# Mutating a nanobody against a Sciscionella DUF3224 protein

A loop tryptophan marks this site on the target, a DUF3224 domain-containing protein from Sciscionella. Nearby strands carry aromatic, aliphatic and charged side chains. All structures and binding effects described here were computed rather than measured.

Target sequence: MTSTKAELTHSDWQESKSCEAEGHGLASMHCRYHYTGPVDGESTFEGAICYLGNTGGYTGYELFTGSIEGHRGTCVLRSVGGFAPDAVSAELEVVPESGTGELTGLRGGGRMHFPMDAKQGTIELDWTLEA

Starting nanobody: QVQLQESGGGLVQPGGSLRLSCAASGSTISIYTMGWYRQAPGKQRELVAAISRGGSTDYADSVKGRFTISRDNAKNTVYLQMNSLKPEDTAVYYCTALRLMAPERYWGQGTQVTVSS

Modelled complex:
């Protein structure tokens, strides 16, 4: 297992409300993530949001294109996370068999944390390449 | 993405009232938690009031019972009704929009509120 820490920003947020009752709600979400550092590249994220007043949770998938510690390729990450007024946090998992190019055989998972009012968030990825 | 413009500030006597408005453009406010911050001379910017996408409100202790935040998503506007104003409320008041998921915050330019006799 290799542990890799990098930074991310986001763009192109789009969300479509599905339903709402009593300050709770469901929506679909789309955005792009931009990674810099030992993880360097971009992804498209598609997911679902559960709102519980000023907090909530989300889950979704992102298709990453770029490099991880210099290994170039693509992969899919699955996220399960939550948000509150102070930050967004998520657990990530590499979708098995999703790696391509130099990321073929990529396995692992990680964590993302994005404090409110920060210019960027962080990702910490624990990964390996299987032969 | 979203631009915020405050209005309604001014000079008022202690005990008086003002209503601040924050008009948004470039995006609908329906996806944002909206809020008001204030900054007095020589002090740090502080939260005054916030209102979630679903209408839940939160207030600083110093303004509870005197200030009311509201939103009108159809008009893309947020309001701060300020009653029983005190000299301590004198500050520049800033409107803010916050998206909690894929977090991002926008600020208005501010409007001056002065409470003095």
């Amino acid at each position: 297992m290799t542990s890799t820490k990098a930074e991310l920003t986001h763009s192109d947020w789009q969300e479509s409300k599905s339903c709402e009752a009593e300050g709770h709600g469901l929506a679909s979400m789309h955005c792009r993530y931009h990674y810099t550092g030992p993880v360097d590249g971009e992804s498209t994220f598609e997911g679902a949001i559960c709102y519980l007043g000023n907090t909530g949770g989300y889950t979704g998938y992102e298709l990453f294109t770029g490099s991880i510690e210099g290994h170039r390729g693509t992969c899919v990450l699955r996220s399960v996370g939550g948000f509150a007024p102070d930050a967004v946090s998520a657990e990530l998992e590499v979708v098995p068999e999703s790696g391509t190019g130099e990321l073929t055989g990529l396995r692992g998972g990680g964590r993302m944390h994005f404090p409110m009012d920060a210019k960027q968030g962080t990702i910490e990825l624990d990964w390996t390449l299987e032969a | 993405q979203v631009q915020l413009q405050e209005s309604g500030g001014g000079l008022v006597q202690p005990g008086g009232s003002l209503r601040l408005s924050c008009a948004a453009s470039g995006s609908t406010i329906s996806i944002y938690t909206m809020g008001w911050y204030r900054q007095a001379p020589g002090k740090q910017r502080e939260l005054v009031a916030a209102i979630s996408r679903g209408g839940s409100t939160d207030y600083a202790d110093s303004v509870k019972g005197r200030f009311t935040i509201s939103r009108d998503n159809a008009k893309n506007t947020v309001y701060l009704q300020m009653n029983s104003l005190k000299p301590e409320d004198t500050a520049v008041y800033y409107c803010t929009a916050l998206r909690l998921m894929a977090p991002e915050r926008y600020w208005g330019q501010g409007t001056q509120v002065t409470v003095s006799s």

Residues are numbered sequentially along each chain, without an antibody numbering scheme. Mutations always refer to the binder, and the starting nanobody served as the initial running best.

## R53I + G54Y

In CDR2, Arg53 formed a salt bridge with target Glu15 and packed against and hydrogen-bonded to target Tyr51. Binder Gly54 grazed target Glu20 and Gly23. Versus the running best, the variant was predicted to bind about equally well, and it was not kept. Ile53 met target Lys17 and Tyr51, while Tyr54 covered Lys17, Glu20, His24, Gly25 and Tyr51. New packing may have offset the lost polar bonds.

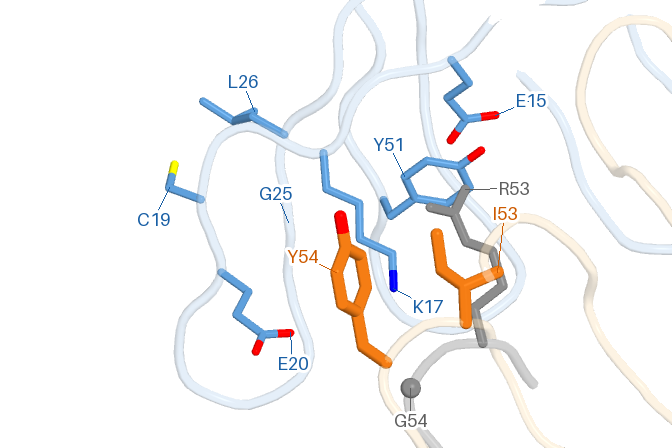
R53I + G54Y near target Glu15, Lys17 and Tyr51, with old side chains gray, new ones orange and target residues blue. Dashes in these pictures mark polar contacts in a single prediction; some don't hold up in repeat predictions, and the text doesn't count them.

## L100I + M101Y

In CDR3, Leu100 touched target Asn54 and Phe83, and Met101 lay among target Trp13, Met29, Ile49, Tyr58 and Phe83. The pair seemed to hurt predicted binding badly. No reliable pose emerged. A rigid tyrosine may not fit where flexible methionine did, although isoleucine's branching could also have contributed.

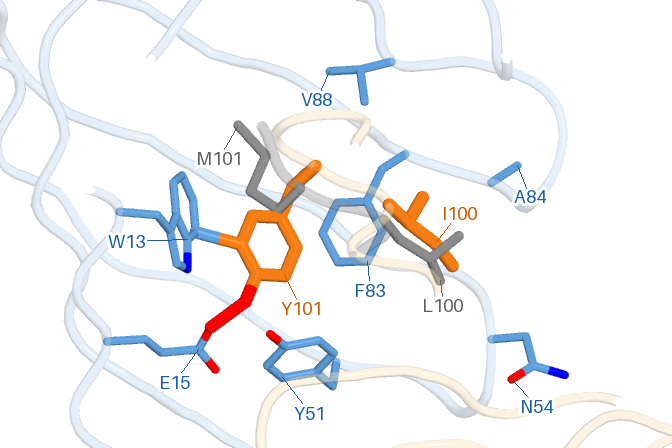
L100I + M101Y near target Trp13, Asn54 and Phe83.

## S52Y + E104R

Ser52 in CDR2 brushed target Asn54, and Glu104 in CDR3 rested on target His10. With these mutations, the binder was expected to hold more loosely. Tyr52 packed on Asn54 and binder Ile31 reached target Glu15, but Arg104 left His10, only grazing target Met116. Binder Pro103 also lost its backbone hydrogen bond to His10, so a weaker grip there may explain the decline.

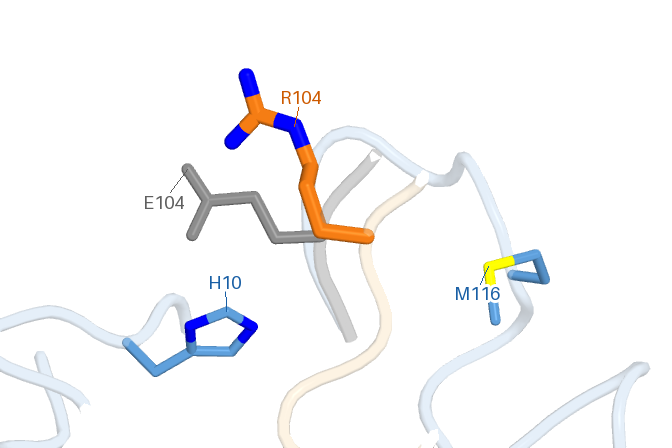
E104R near target His10 and Met116.

## L98W + R99N

CDR3's Leu98 barely reached target Met116, while Arg99 lay against target Trp13. Predicted binding was far worse than for the running best, with no dependable pose. Asparagine may be too short to cover the indole ring, or the added tryptophan may have crowded the loop.

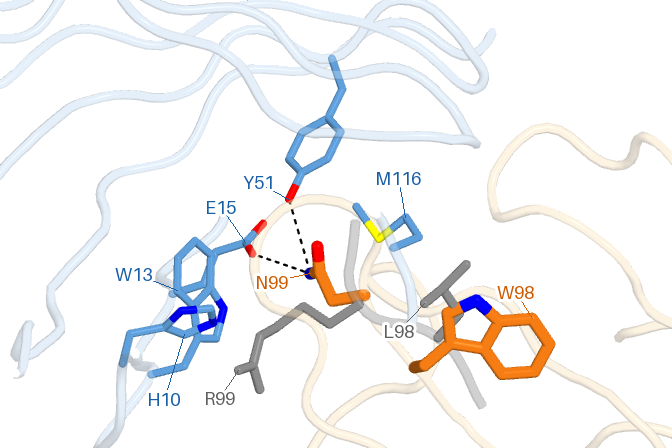
L98W + R99N near target Trp13 and Met116.

## L100F + R105T

Leu100 contacted target Asn54 and Phe83, and Arg105 in CDR3 formed a salt bridge with target Asp117. These mutations appeared very damaging to modelled binding, leaving the pose uncertain. Threonine cannot supply that salt bridge, and phenylalanine may be too bulky at 100.

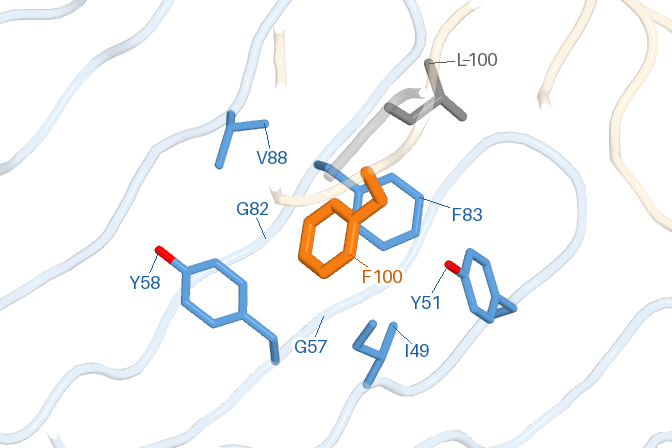
L100F near target Tyr58 and Phe83.

## P103K + R105I

Pro103 packed on target Val88, Phe114 and Met116, its backbone bonded to His10, while Arg105 paired with target Asp117. The mutated binder was predicted to hold about as before, and it was not adopted. Lys103 packed against all of proline's partners, but Ile105 only skimmed Met116. The pose shifted: binder Arg53 left target Glu15 and Tyr51, binder Leu47 and Ala50 met target Pro85, and binder Ser52 gained a backbone hydrogen bond to target Asn54. Gains and losses apparently balanced.

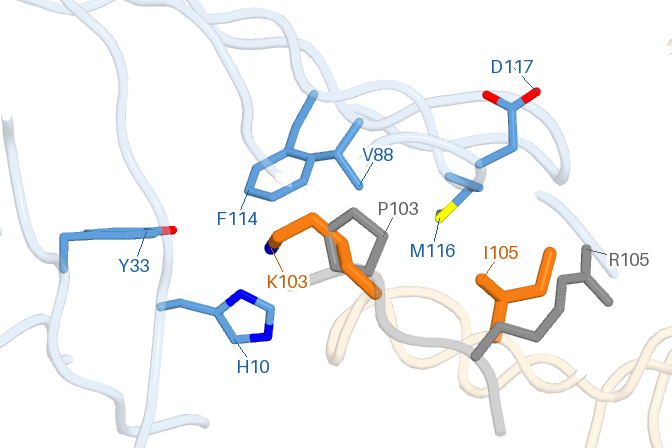
P103K + R105I near target Phe114, Met116 and Asp117.

## S52H + R53F

Ser52 lightly touched target Asn54, and Arg53 engaged target Glu15 and Tyr51. The variant was predicted to bind better and became the running best. His52 packed on target Gly53 and Asn54, and Phe53 spread across target Lys17, Glu20, His24, Gly25 and Tyr51. Binder Ile31 gained target Glu15, while Met101 lost target Met29.

A flat ring plausibly suits a surface formed by glycine and the flanks of larger side chains. Yet Tyr54 had covered the same patch without net benefit, so coverage alone does not explain the gain, and neither mutation can take sole credit.

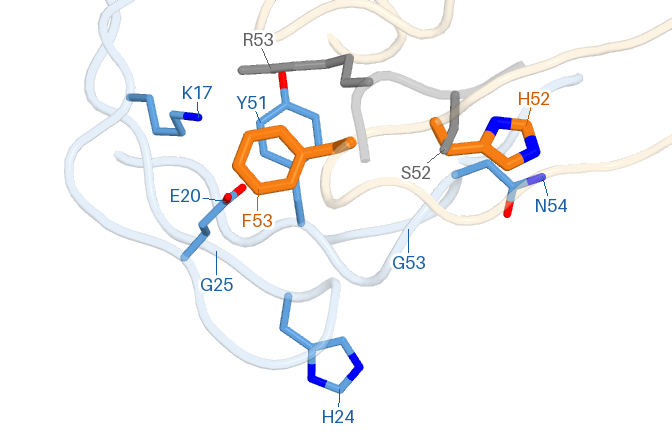
S52H + R53F near target Lys17, His24, Tyr51 and Asn54.

## F53R + M101F

Phe53 covered the patch around target Tyr51, and Met101 touched target Trp13, Ile49, Tyr58 and Phe83. The changes seemed to harm computed binding severely, and no convincing pose remained. Because Arg53 had allowed a defined pose earlier, suspicion fell mainly on the ring at 101.

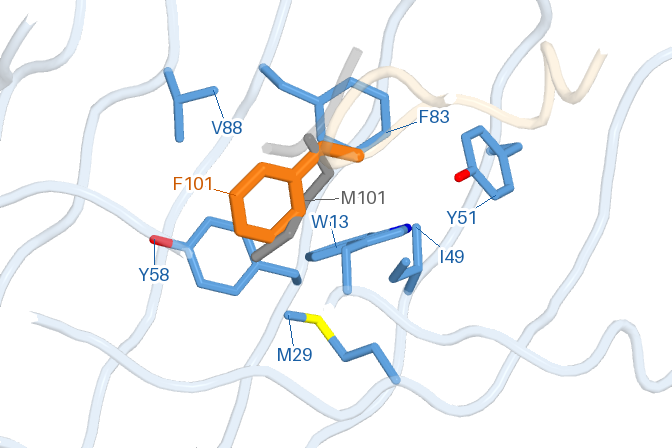
M101F near target Trp13, Ile49 and Phe83.

## H52S + P103R

His52 lay on target Gly53 and Asn54, and Pro103 on target Val88, Phe114 and Met116. Once mutated, the binder was expected to hold far more loosely. Ser52 retained only Gly53. Arg103 kept proline's packing and hydrogen-bonded to target His10, and Met101 gained target Val88. However, binder Ala102 lost His10 and Arg105 lost its salt bridge, suggesting that CDR3 had been unsettled.

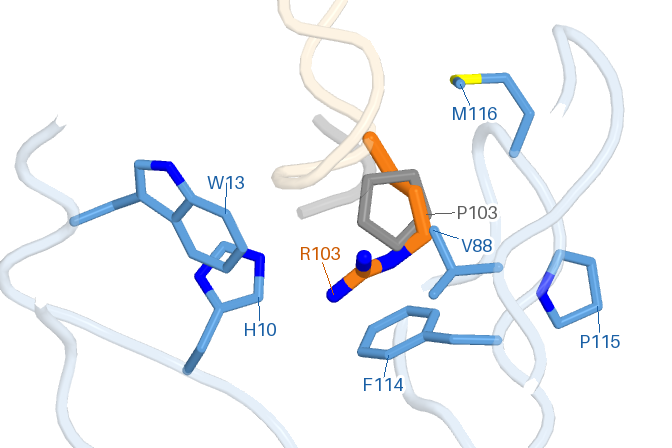
P103R near target His10, Val88 and Phe114.

## H52Y + M101W

His52 contacted target Gly53 and Asn54, while Met101 occupied the hydrophobic cluster beside target Trp13. Against the running best, predicted binding was much worse, without a trustworthy pose. Tyr52 had been accommodated before, so the likelier problem was again an aromatic side chain at 101.

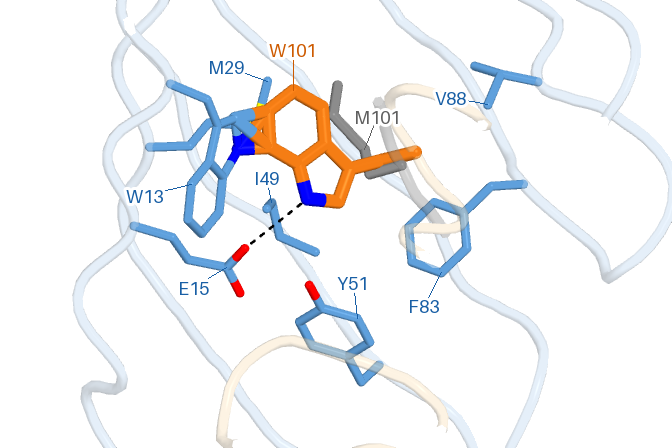
M101W near target Trp13, Met29 and Phe83.

## T33S + E104I

Thr33 in CDR1 grazed target Asn54, and Glu104 packed on target His10. The pair appeared to weaken modelled binding. Ser33 made no lasting contact and binder His52 lost target Gly53, although Ile104 still touched His10 and Met101 regained target Met29. Threonine may have supported CDR2, or His10 may prefer an acidic neighbour.

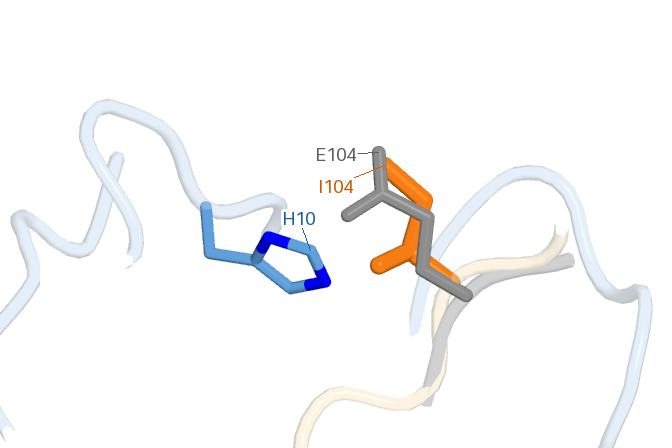
E104I beside target His10.

## F53L + A102M

Phe53 lay across the target Tyr51 patch, and Ala102 in CDR3 sat against target His10 and Trp13. The resulting binder was predicted to hold much more loosely and had no well-defined pose. Leucine lacks a flat face, and methionine may overfill the space that suited alanine.

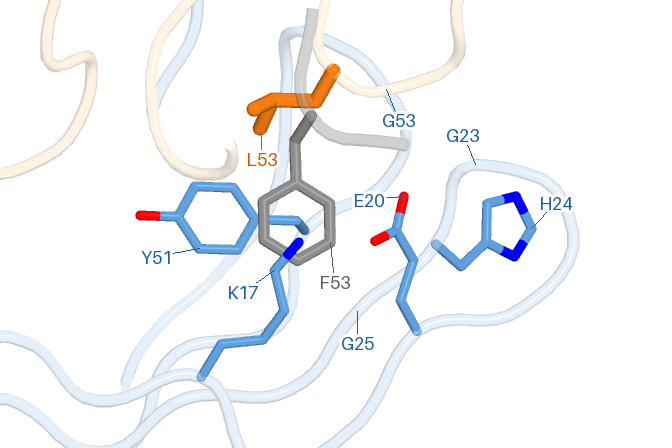
F53L near target Lys17, His24 and Tyr51.

## H52N + L98R

His52 packed on target Gly53 and Asn54, and Leu98 now rested on target Met116. Computed binding fell far below that of the running best, and the pose could not be established. Placing a charge beside methionine may have been costly, as may removing the histidine ring.

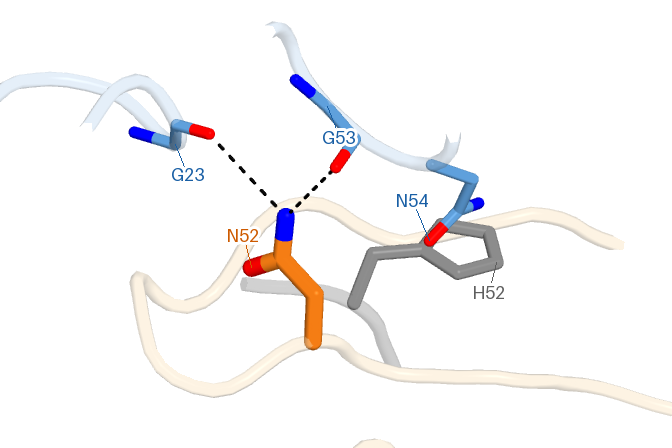
H52N near target Gly53 and Asn54.

## S30E + I31T

In CDR1, Ser30 just reached target Lys17, and Ile31 packed on target Glu15. The pair seemed to help predicted binding, and the variant became the running best. Glu30 formed a salt bridge with Lys17. Thr31 hydrogen-bonded to Glu15 and packed on target Lys17 and Tyr51, while Met101 regained target Met29. Both charged target residues now had polar partners, a likely source of the joint gain.

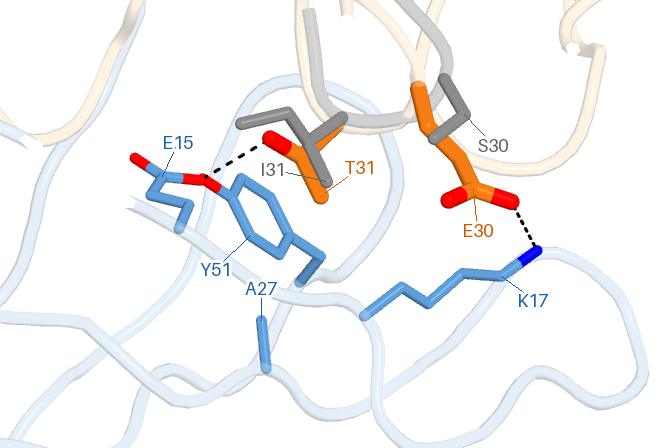
S30E + I31T near target Glu15, Lys17 and Tyr51.

## E30S + P103R

Glu30 paired with target Lys17, and Pro103 lay on target Val88, Phe114 and Met116. With both replaced, the binder was expected to hold less tightly. Ser30 hardly touched Lys17, and although Arg103 preserved proline's packing, binder Arg105 again lost its salt bridge to target Asp117. A new bridge from binder Arg99 to target Glu15 apparently could not compensate.

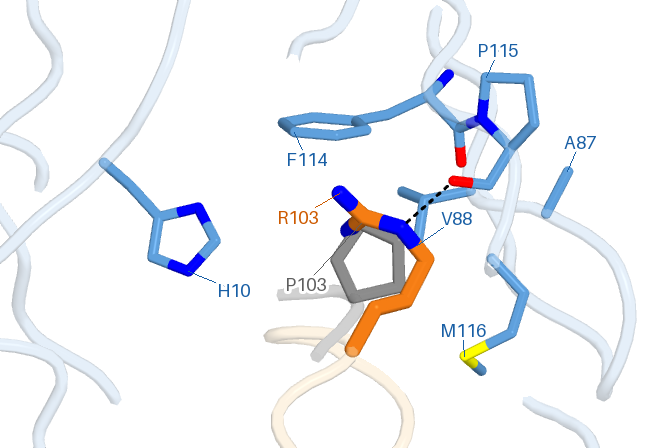
P103R near target Val88, Phe114 and Met116.

## E30Q + R99W

Glu30 bridged to target Lys17, and Arg99 packed on target Trp13. Versus the running best, the variant was predicted to bind far worse. Gln30 touched Lys17 without the charge pairing. Trp99 contacted Trp13 and hydrogen-bonded to target Glu15, and binder Leu98 reached target Pro85, but Ala102 lost target His10. These changes do not fully explain so large a drop.

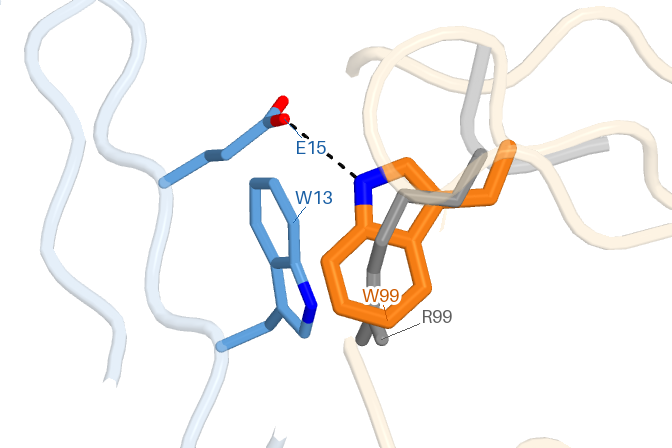
R99W near target Trp13 and Glu15.

## The final design

The best design carried S30E + I31T + S52H + R53F, with CDR3 unchanged. It was predicted to bind far better than the starting nanobody, through a confidently modelled interface.

Final nanobody: QVQLQESGGGLVQPGGSLRLSCAASGSTIETYTMGWYRQAPGKQRELVAAIHFGGSTDYADSVKGRFTISRDNAKNTVYLQMNSLKPEDTAVYYCTALRLMAPERYWGQGTQVTVSS

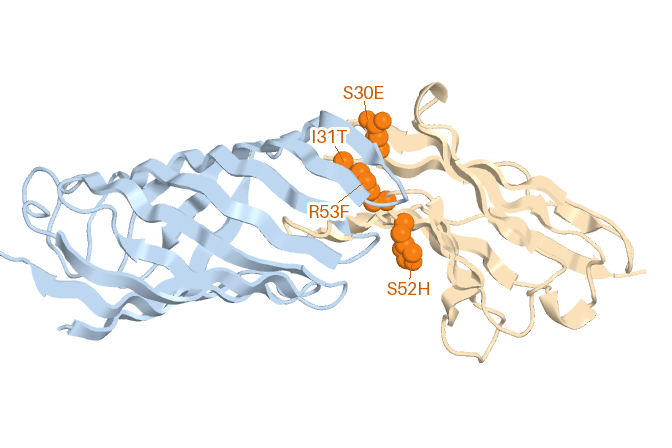
The final complex, with the target pale blue, the binder pale orange and side chains that differ from the start as orange spheres.

## What the target wants

Because mutations came in pairs, preferences at single positions remain inferences. In CDR3, the predictions favor flexible Met101 in the target's Trp13, Met29, Ile49, Tyr58 and Phe83 cluster, flanked by Leu100 and small Ala102. They also favor keeping Leu98 and Pro103 near target Met116, Arg99 on Trp13 and Glu104 by His10. Binder Arg105 complements target Asp117, although one shifted pose managed without it.

Elsewhere, the predictions favor His52 against the target's Gly53–Asn54 loop, a flat ring at 53 over the Tyr51 patch, an acid at 30 for target Lys17 and a small hydrogen-bond donor at 31 for target Glu15. They argue against aromatics at 101, arginine at 103, added bulk at 98 or 102, and removing the charge at 30.